Biochemist: The target is a BetR domain-containing protein from Micrococcales: MDKNRVTKQIARRVSSAIADRGFDVQSVAQAADITTPDLTDRLQGRVEFEVDVLVRVGGFMRFPVTRFMEVAA

The starting design is an antibody Fv: VH: QVQLQETGGGLVQPGGSMKISCVTSGFTSDFYFISWVRQSPGKGLEWVAEIIIYSSGGTTYYAPSVKGRFTVSRDDSQNMVYLQMNNLRAEDTGIYYCAQGDSDYFAMEYWGQGTTVTVSS VL: DIVLTQTPLTLPVSPGQRATISCRASQSLSSSGISGLNWYQQKPGQPPKLLVHAASNLASGVPARFSGSGSGTDFTLTIHPVEPEDFATYYCQQSYQIPLTFGGGTKLEIK

Computed backbone of the complex, before any changes:
């Protein structure tokens, strides 16, 4: 699976989790210790999520990081 | 083997301050959380505060009942997590546990034996 | 805050029988196929011990006679068969949103 496809899958999963849980993007960005524009770039698949950012996002949302990183067949 | 031990509990007057500690051993993950949970006969088990620890930092959360009065901090060089408790009230009395878990499951897998904090005149 | 209501408060059973403990949440604890509901056992003078995480996953070293089930607002811990060492207090706990909250407990007693 190429890098761009994996990056966009992770972005969709994080975006879905934010929407499902009802968090606003600003709160998630603050918890991830990045700016809102930087989080938006990652949510849109333009920039790869760093592992540390995924960990902070998942912790804030009480959402397992391994669910973000699962690769679809 | 993961082991946690709380220390620093005791008797304190209302309005006073106390710092309790959680020392950890045997856990080598660079991503985990430590939660403080207290237990009393009147309120049962109550989550108090948490720090999520990762390679470049930590993020803290607090229960509404303690926000602004309690602060979680850490000293990675000593494998210590602290709970600074200020402006203590009678309702803060209880057994304080530190508990540790993997942030992939958000369950408190390992628990210390607890330290008793008594807030009384 | 999410309120967790456990029933019954006290559950008398004989060893060898089935014990069923219920936890009801004031709002759904399930999102994207994940249920943020954990179960703990506590014996007098001891800290809680994790039994089940994510509603149905047994923690390491927990005997197979324990099982968790449920989703949404309704969750169940089942012990079958009950063994003498299982007489204790059981708590559900939600890890769905901050602040984290616990149920009031169910005391499993010898009948």
């Amino acid at each position: 699976m190429d890098k761009n496809r994996v990056t966009k899958q992770i972005a969709r999963r994080v975006s879905s989790a934010i929407a499902d849980r009802g968090f606003d993007v600003q709160s998630v960005a603050q918890a991830a210790d990045i700016t809102t524009p930087d989080l938006t770039d990652r949510l849109q698949g333009r920039v790869e999520f760093e592992v540390d950012v995924l960990v902070r996002v998942g912790g804030f949302m009480r959402f397992p990081v391994t669910r973000f990183m699962e690769v679809a067949a | 083997q993961v082991q946690l031990q709380e220390t620093g509990g005791g008797l304190v007057q209302p309005g006073g301050s106390m710092k309790i500690s959680c020392v950890t051993s045997g856990f080598t993950s660079d991503f985990y959380f430590i939660s403080w949970v207290r237990q009393s006969p009147g309120k049962g088990l109550e989550w108090v505060a948490e720090i999520i620890i990762y390679s470049s930092g930590g993020t803290t959360y607090y229960a509404p009942s303690v926000k602004g009065r309690f602060t979680v901090s850490r000293d990675d060089s000593q494998n210590m997590v602290y709970l600074q408790m200020n402006n203590l009230r009678a309702e803060d009395t209880g057994i304080y546990y530190c508990a540790q878990g993997d942030s992939d499951y958000f369950a408190m897998e390992y628990w210390g034996q607890g330290t008793t904090v008594t807030v009384s005149s | 805050d999410i309120v967790l209501t456990q029933t019954p408060l006290t559950l008398p059973v004989s060893p060898g029988q089935r014990a069923t403990i219920s936890c009801r949440a004031s709002q759904s604890l399930s999102s994207s196929g994940i249920s943020g509901l954990n179960w703990y056992q506590q014996k007098p003078g001891q800290p809680p011990k994790l039994l089940v995480h994510a509603a149905s996953n047994l923690a390491s070293g927990v005997p197979a006679r324990f099982s968790g089930s449920g989703s949404g607002t309704d969750f169940t811990l089942t012990i079958h068969p009950v063994e003498p060492e299982d007489f204790a207090t059981y708590y559900c706990q939600q890890s769905y949103q901050i602040p984290l909250t616990f149920g009031g407990g169910t005391k499993l007693e010898i009948k």

How does it sit?

Structural biologist: All structures and outcomes here are model predictions, untested by experiment. Numbering is sequential along each chain; binder residues carry VH or VL, and unlabelled ones are the target's.

VH Phe31, VH Tyr54, VH Ile52 and VH Tyr61 lie along a helix, against Val55, Arg56, Gly59 and Phe60 respectively. VH Phe106 covers the helix end and following loop, where VH Glu50 forms a salt bridge with Arg62. VL reaches Asp20, Arg21, Phe63, Pro64 and Arg67.

Biochemist: Can the VH F31L mutant out-bind the start?

Structural biologist: Yes, by a wide predicted margin, and it becomes the working design. This CDR-H1 residue trades Val55 for Val65, while VH Tyr54 gains Val51 and VH Tyr61 hydrogen-bonds to Phe60's backbone. The benefit may lie in that resettling.

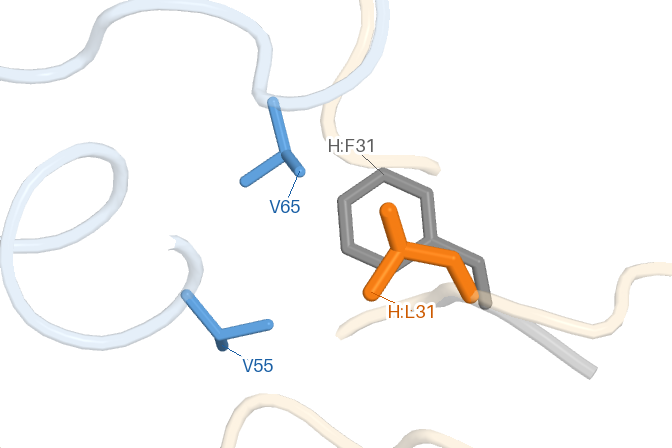
VH F31L near Val55 and Val65, with the old binder overlaid on the new pose, old side chain gray, new orange and target residues blue. Throughout, dashed lines are the polar contacts of just the one model drawn; the text goes by what most predictions agree on, which may be fewer bonds.

Biochemist: How does VH D104Q/VL S31Q change affinity?

Structural biologist: It is predicted to lower it. VH Gln104 keeps the hydrogen bond to Thr66 but loses the charge. VL Gln31 bonds to Asp20, as serine does, now through the target's backbone, and presses against Asp20 and Arg21. Either swap could be responsible.

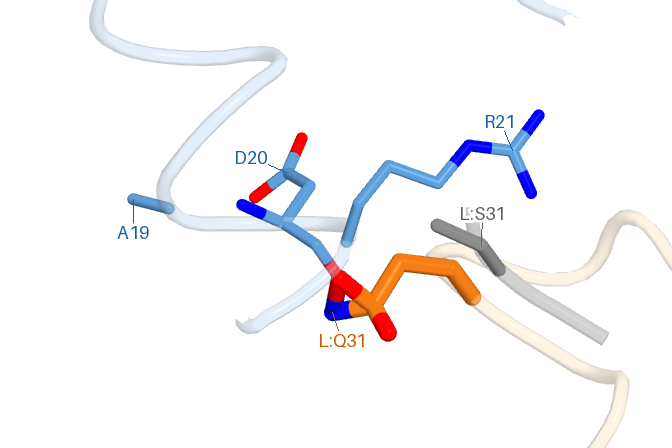
VL S31Q beside Ala19, Asp20 and Arg21.

Biochemist: Imagine a mutant differing only by VH F33Y. How does it compare?

Structural biologist: Its computed affinity is much lower. The phenylalanine has no lasting target contact, and tyrosine merely grazes Gly59 and Arg62. Perhaps the hydroxyl is buried without a partner, but the contacts don't settle it.

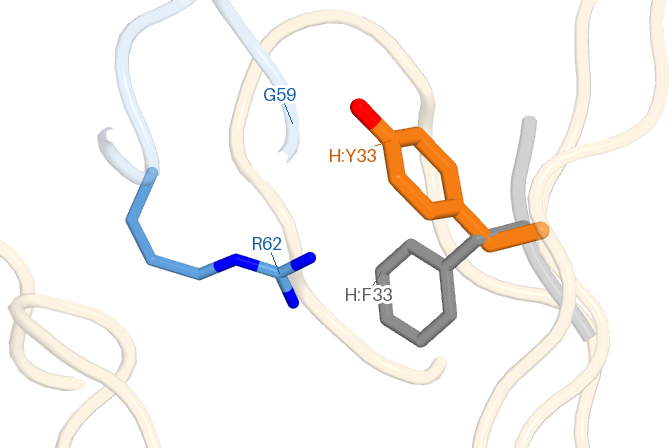
VH F33Y near Gly59 and Arg62.

Biochemist: After VH Y54M/VL Y96L, how well does it bind?

Structural biologist: Far less well, in the model. VH Met54 retains Asp52 and Val55 but loses Val51, and VH Ile52 leaves Val55. VL Leu96 still meets Arg21. Broad aromatic faces may suit one or both sites.

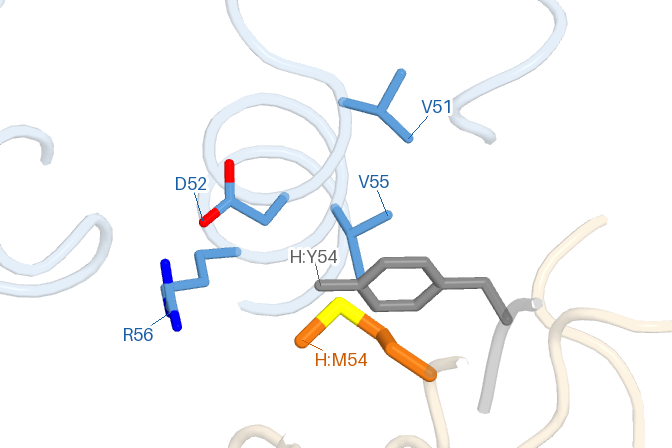
VH Y54M with Val51, Asp52, Val55 and Arg56.

Biochemist: How does VH S103N/VL S31D alter the interaction?

Structural biologist: It diminishes predicted binding. VH Asn103 only brushes Pro64, like the serine. VL Asp31 exchanges the Asp20 hydrogen bond for an Arg21 salt bridge, possibly offset by repulsion from Asp20.

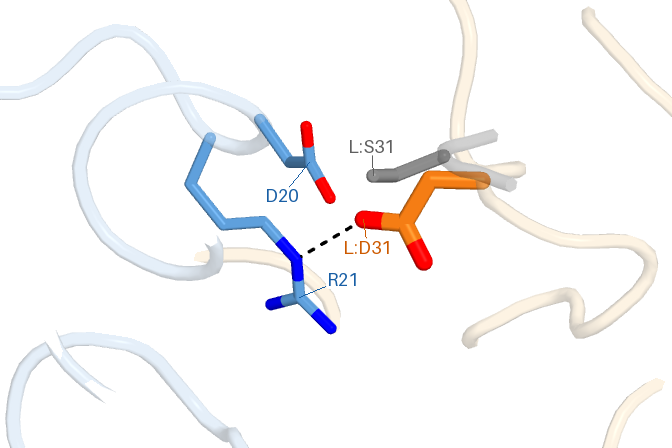
VL S31D beside Asp20 and Arg21.

Biochemist: Can VH Y54P/VL S31G beat the working design?

Structural biologist: No, it is expected to fall short. VH Pro54 gives up the ring's packing on Val51, Asp52 and Val55, plausibly the main cost. VL Gly31 loses the bond to Asp20.

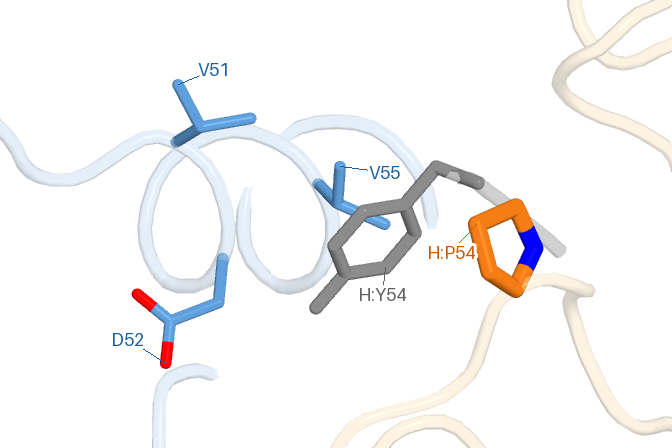
VH Y54P with Val51, Asp52 and Val55.

Biochemist: What does VH L31W/F106Y do to affinity?

Structural biologist: It lowers the modelled affinity. VH Trp31 adds Val55 to Val65. VH Tyr106 keeps Arg62 and Phe63, adding Gly59 and a bond to Phe63's backbone. Those gains don't explain the loss, though tryptophan may be too bulky.

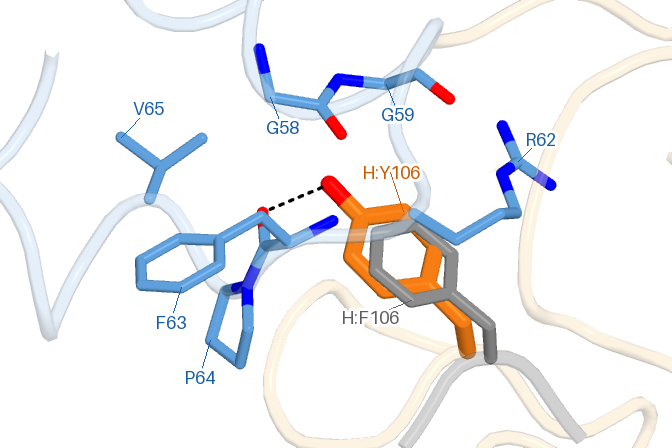
VH F106Y amid Gly58, Gly59 and Arg62 through Val65.

Biochemist: Suppose the only difference is VL S31Y/L100Y.

Structural biologist: Predicted affinity is much lower. VL Tyr31 leaves Asp20 for Arg21, Phe63 and Arg62's backbone. VL Tyr100 packs against and hydrogen-bonds to Arg62, which leucine hardly reaches. The rings may crowd that arginine.

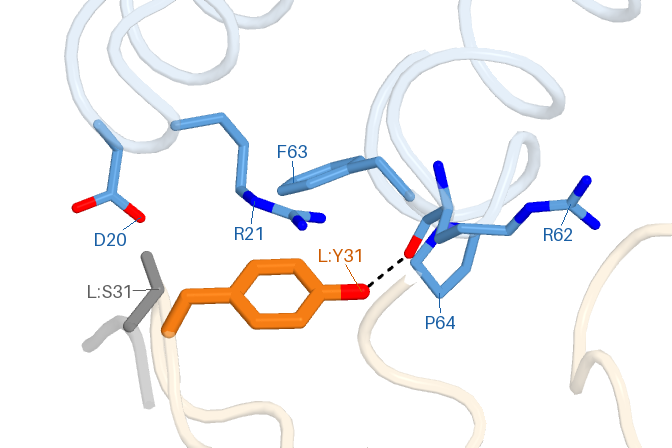
VL S31Y with Asp20, Arg21, Arg62, Phe63 and Pro64.

Biochemist: How well does it bind after VL Y96F?

Structural biologist: About as well as before, by prediction, so the swap is set aside. The ring still rests on Arg21, now with a hydrogen bond from the binder's backbone, suggesting the hydroxyl is dispensable.

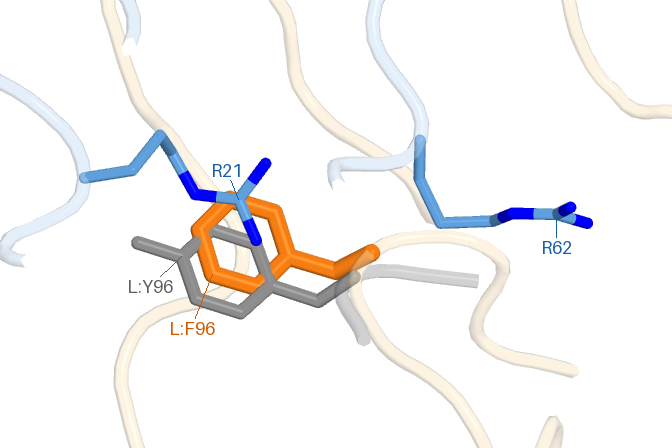
VL Y96F near Arg21 and Arg62.

Biochemist: How is the interaction altered by VH S103M/VL I98D?

Structural biologist: It is greatly diminished in the model. VH residue 103 goes from skimming Pro64 to packing against Val65, and VL Asp98 replaces packing on Arg62 with a salt bridge. Meanwhile VH Tyr54 loses Val51 and VH Tyr61 its Phe60 bond. Charge pairing may not repay the lost nonpolar contact.

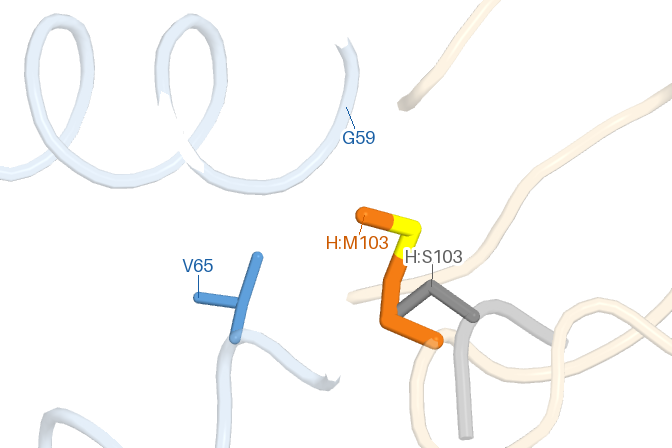
VH S103M near Gly59 and Val65.

Biochemist: Can VL S31G alone out-bind the working design?

Structural biologist: No, the prediction is a tie, and serine stays. The Asp20 bond goes, but VL Ser32 gains Phe63 and a hydrogen bond to Arg67, which may compensate.

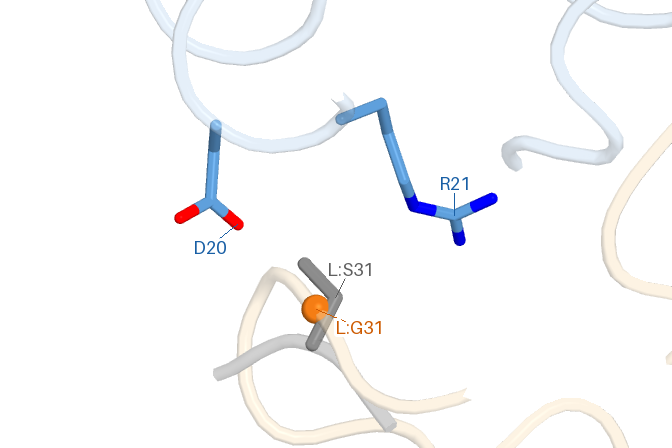
VL S31G beside Asp20 and Arg21.

Biochemist: How does VH S103T/F106Y change affinity?

Structural biologist: It raises predicted affinity, and both swaps are kept. VH Tyr106 adds packing on Gly59 and bonds to the backbones of Gly58 and Phe63; helix ends often offer free carbonyls to a hydroxyl. VH Thr103 only skims Phe63 through Val65, and VH Asp104 loses its Thr66 bond. Tyrosine looks useful, but it also appears in the weaker tryptophan mutant, and neither swap is isolated.

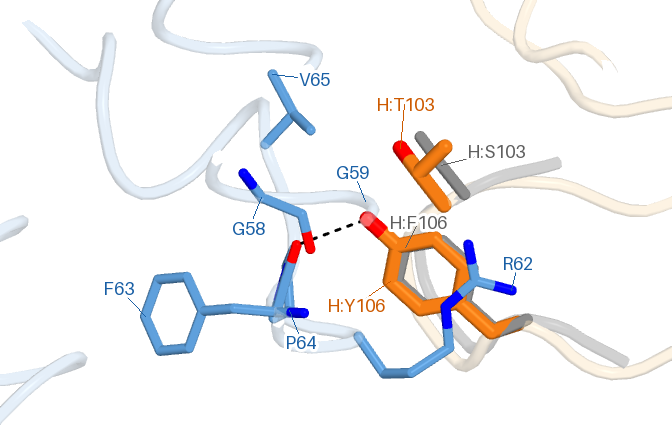
VH S103T/F106Y amid Gly58, Gly59 and Arg62 through Val65.

Biochemist: Imagine that design with VH Y54F/Y106I. How does it compare?

Structural biologist: Its expected affinity is far lower. VH Ile106 retains only Arg62, losing the backbone bonds, while VH Phe54 loses Val51. Either tyrosine could matter.

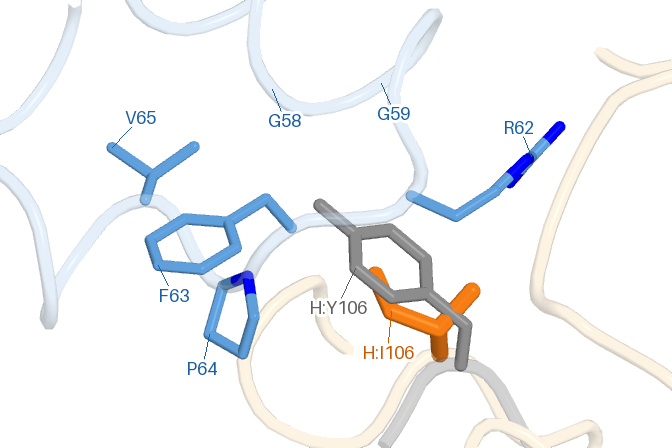
VH Y106I amid Gly58, Gly59 and Arg62 through Val65.

Biochemist: And how well does it bind after VH S56F/Y106M?

Structural biologist: Much less well, the model says. VH Phe56 finds no stable partner, whereas serine grazes Val51. VH Met106 holds only Arg62, suggesting that hydrophobicity alone cannot replace the ring and hydroxyl.

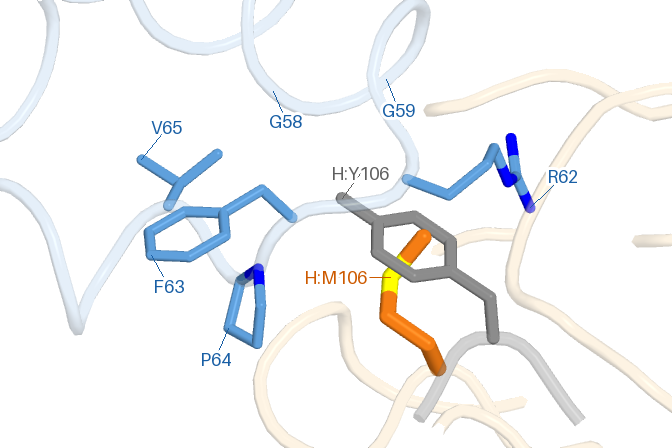
VH Y106M amid Gly58, Gly59 and Arg62 through Val65.

Biochemist: How does VH L31F/VL S31G alter the interaction?

Structural biologist: It enhances predicted binding, giving a new working design. The restored VH Phe31 spans Val55, Val65, Thr66 and Met69, where leucine meets just Val65. VL Gly31 drops serine's hydrogen bond, by now to Arg21, while VL Tyr96 bonds to Arg21's backbone and joins VL Gln97 against Phe23. Given leucine's earlier win and glycine's tie, these preferences seem to depend on context.

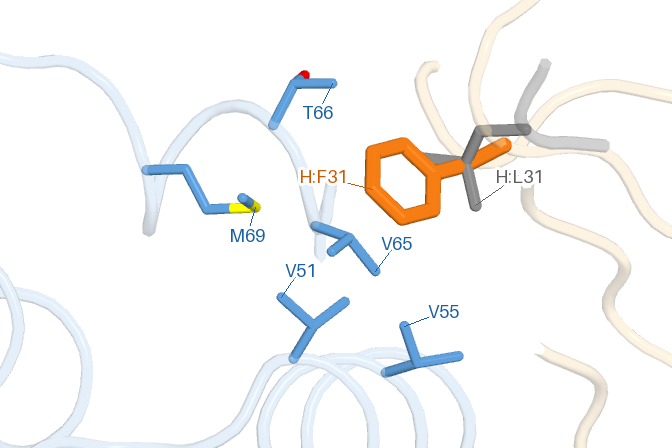
VH L31F with Val51, Val55, Val65, Thr66 and Met69.

Biochemist: Can VH Y106K/VL Y96H out-bind that?

Structural biologist: No, it is predicted to fall far short, and the pose changes. VH Lys106 loses tyrosine's network and scarcely reaches Arg62, whose like charge may repel it. VL His96 keeps Phe23 but trades Arg21 for a bond to Asp24.

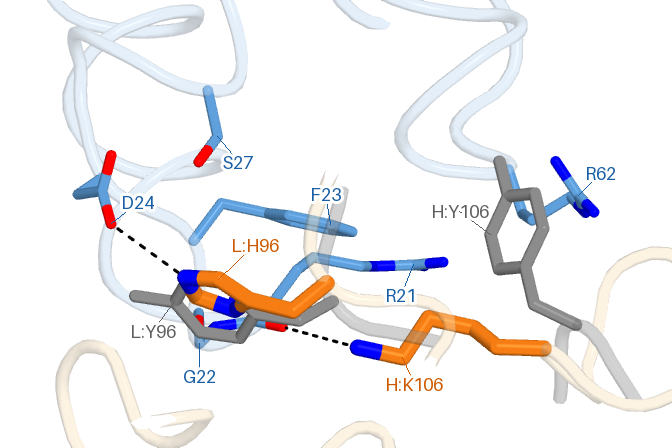
VH Y106K/VL Y96H near Arg21, Phe23, Asp24 and Arg62, with the old binder overlaid on the new pose.

Biochemist: What does VH I52L/VL S32K do to affinity?

Structural biologist: It sharply lowers computed affinity. VH Leu52 still meets Val55. VL Lys32 engages Asp20, which serine only brushes, but VL Tyr96 loses Phe23 and its Arg21 bond. That disruption may outweigh the gain.

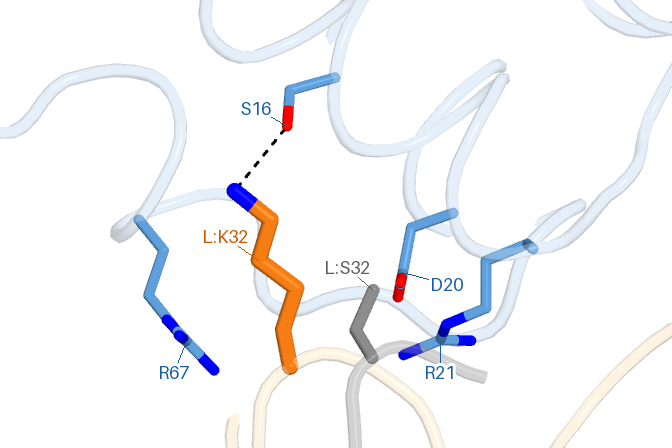
VL S32K with Ser16, Asp20, Arg21 and Arg67.

Biochemist: Picture a mutant differing only by VH G58S/VL Y96F. How does it compare?

Structural biologist: Its predicted affinity is higher, and both swaps carry forward. VH residue 58 has no persistent target contact either way. VL Phe96 keeps Arg21 and Phe23 without the hydrogen bond, VL Ser32's backbone bonds to Arg67, and VH Phe31 loses Thr66 and Met69. The contacts don't clearly explain the gain, and VL Y96F alone ties in the earlier background.

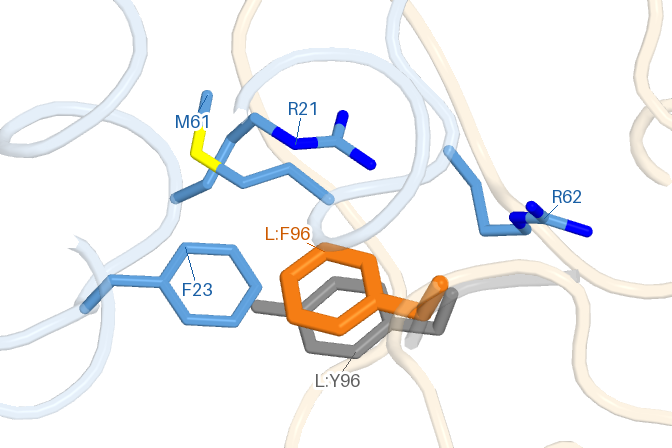
VL Y96F with Arg21, Phe23, Met61 and Arg62.

Biochemist: Which design is best overall?

Structural biologist: That one, predicted to bind far better than the start, from which it differs by VH G58S/S103T/F106Y and VL S31G/Y96F: VH: QVQLQETGGGLVQPGGSMKISCVTSGFTSDFYFISWVRQSPGKGLEWVAEIIIYSSGSTTYYAPSVKGRFTVSRDDSQNMVYLQMNNLRAEDTGIYYCAQGDTDYYAMEYWGQGTTVTVSS VL: DIVLTQTPLTLPVSPGQRATISCRASQSLSGSGISGLNWYQQKPGQPPKLLVHAASNLASGVPARFSGSGSGTDFTLTIHPVEPEDFATYYCQQSFQIPLTFGGGTKLEIK

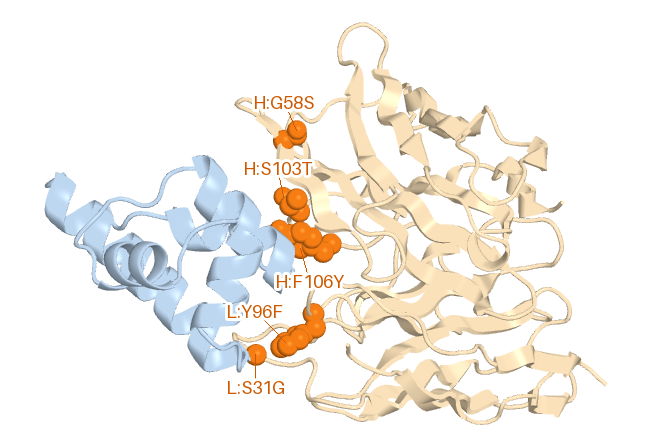
The final complex, target pale blue and binder pale orange, with side chains that differ from the start as orange spheres.

Biochemist: So what does this target want?

Structural biologist: The predictions favor aromatic packing along the helix and following loop: VH Tyr54 over Val51, Asp52 and Val55, VH Tyr61 at Phe60, and VH Tyr106, accompanied by VH Thr103, bonding to the Gly58 and Phe63 backbones. VH position 31 suits leucine or phenylalanine against Val65, depending on context. Arg62 pairs with VH Glu50, flanked by nonpolar VL Ile98 and VL Leu100. Near Arg21, they favor glycine or serine at VL 31 and phenylalanine or tyrosine at VL 96.

They disfavor tyrosine at VH 33 and, with the caution that these swaps come in pairs, nonaromatic residues at VH 54 or 106, bulk or charge at VL 31 and 32, and extra acid or bulk around Arg62.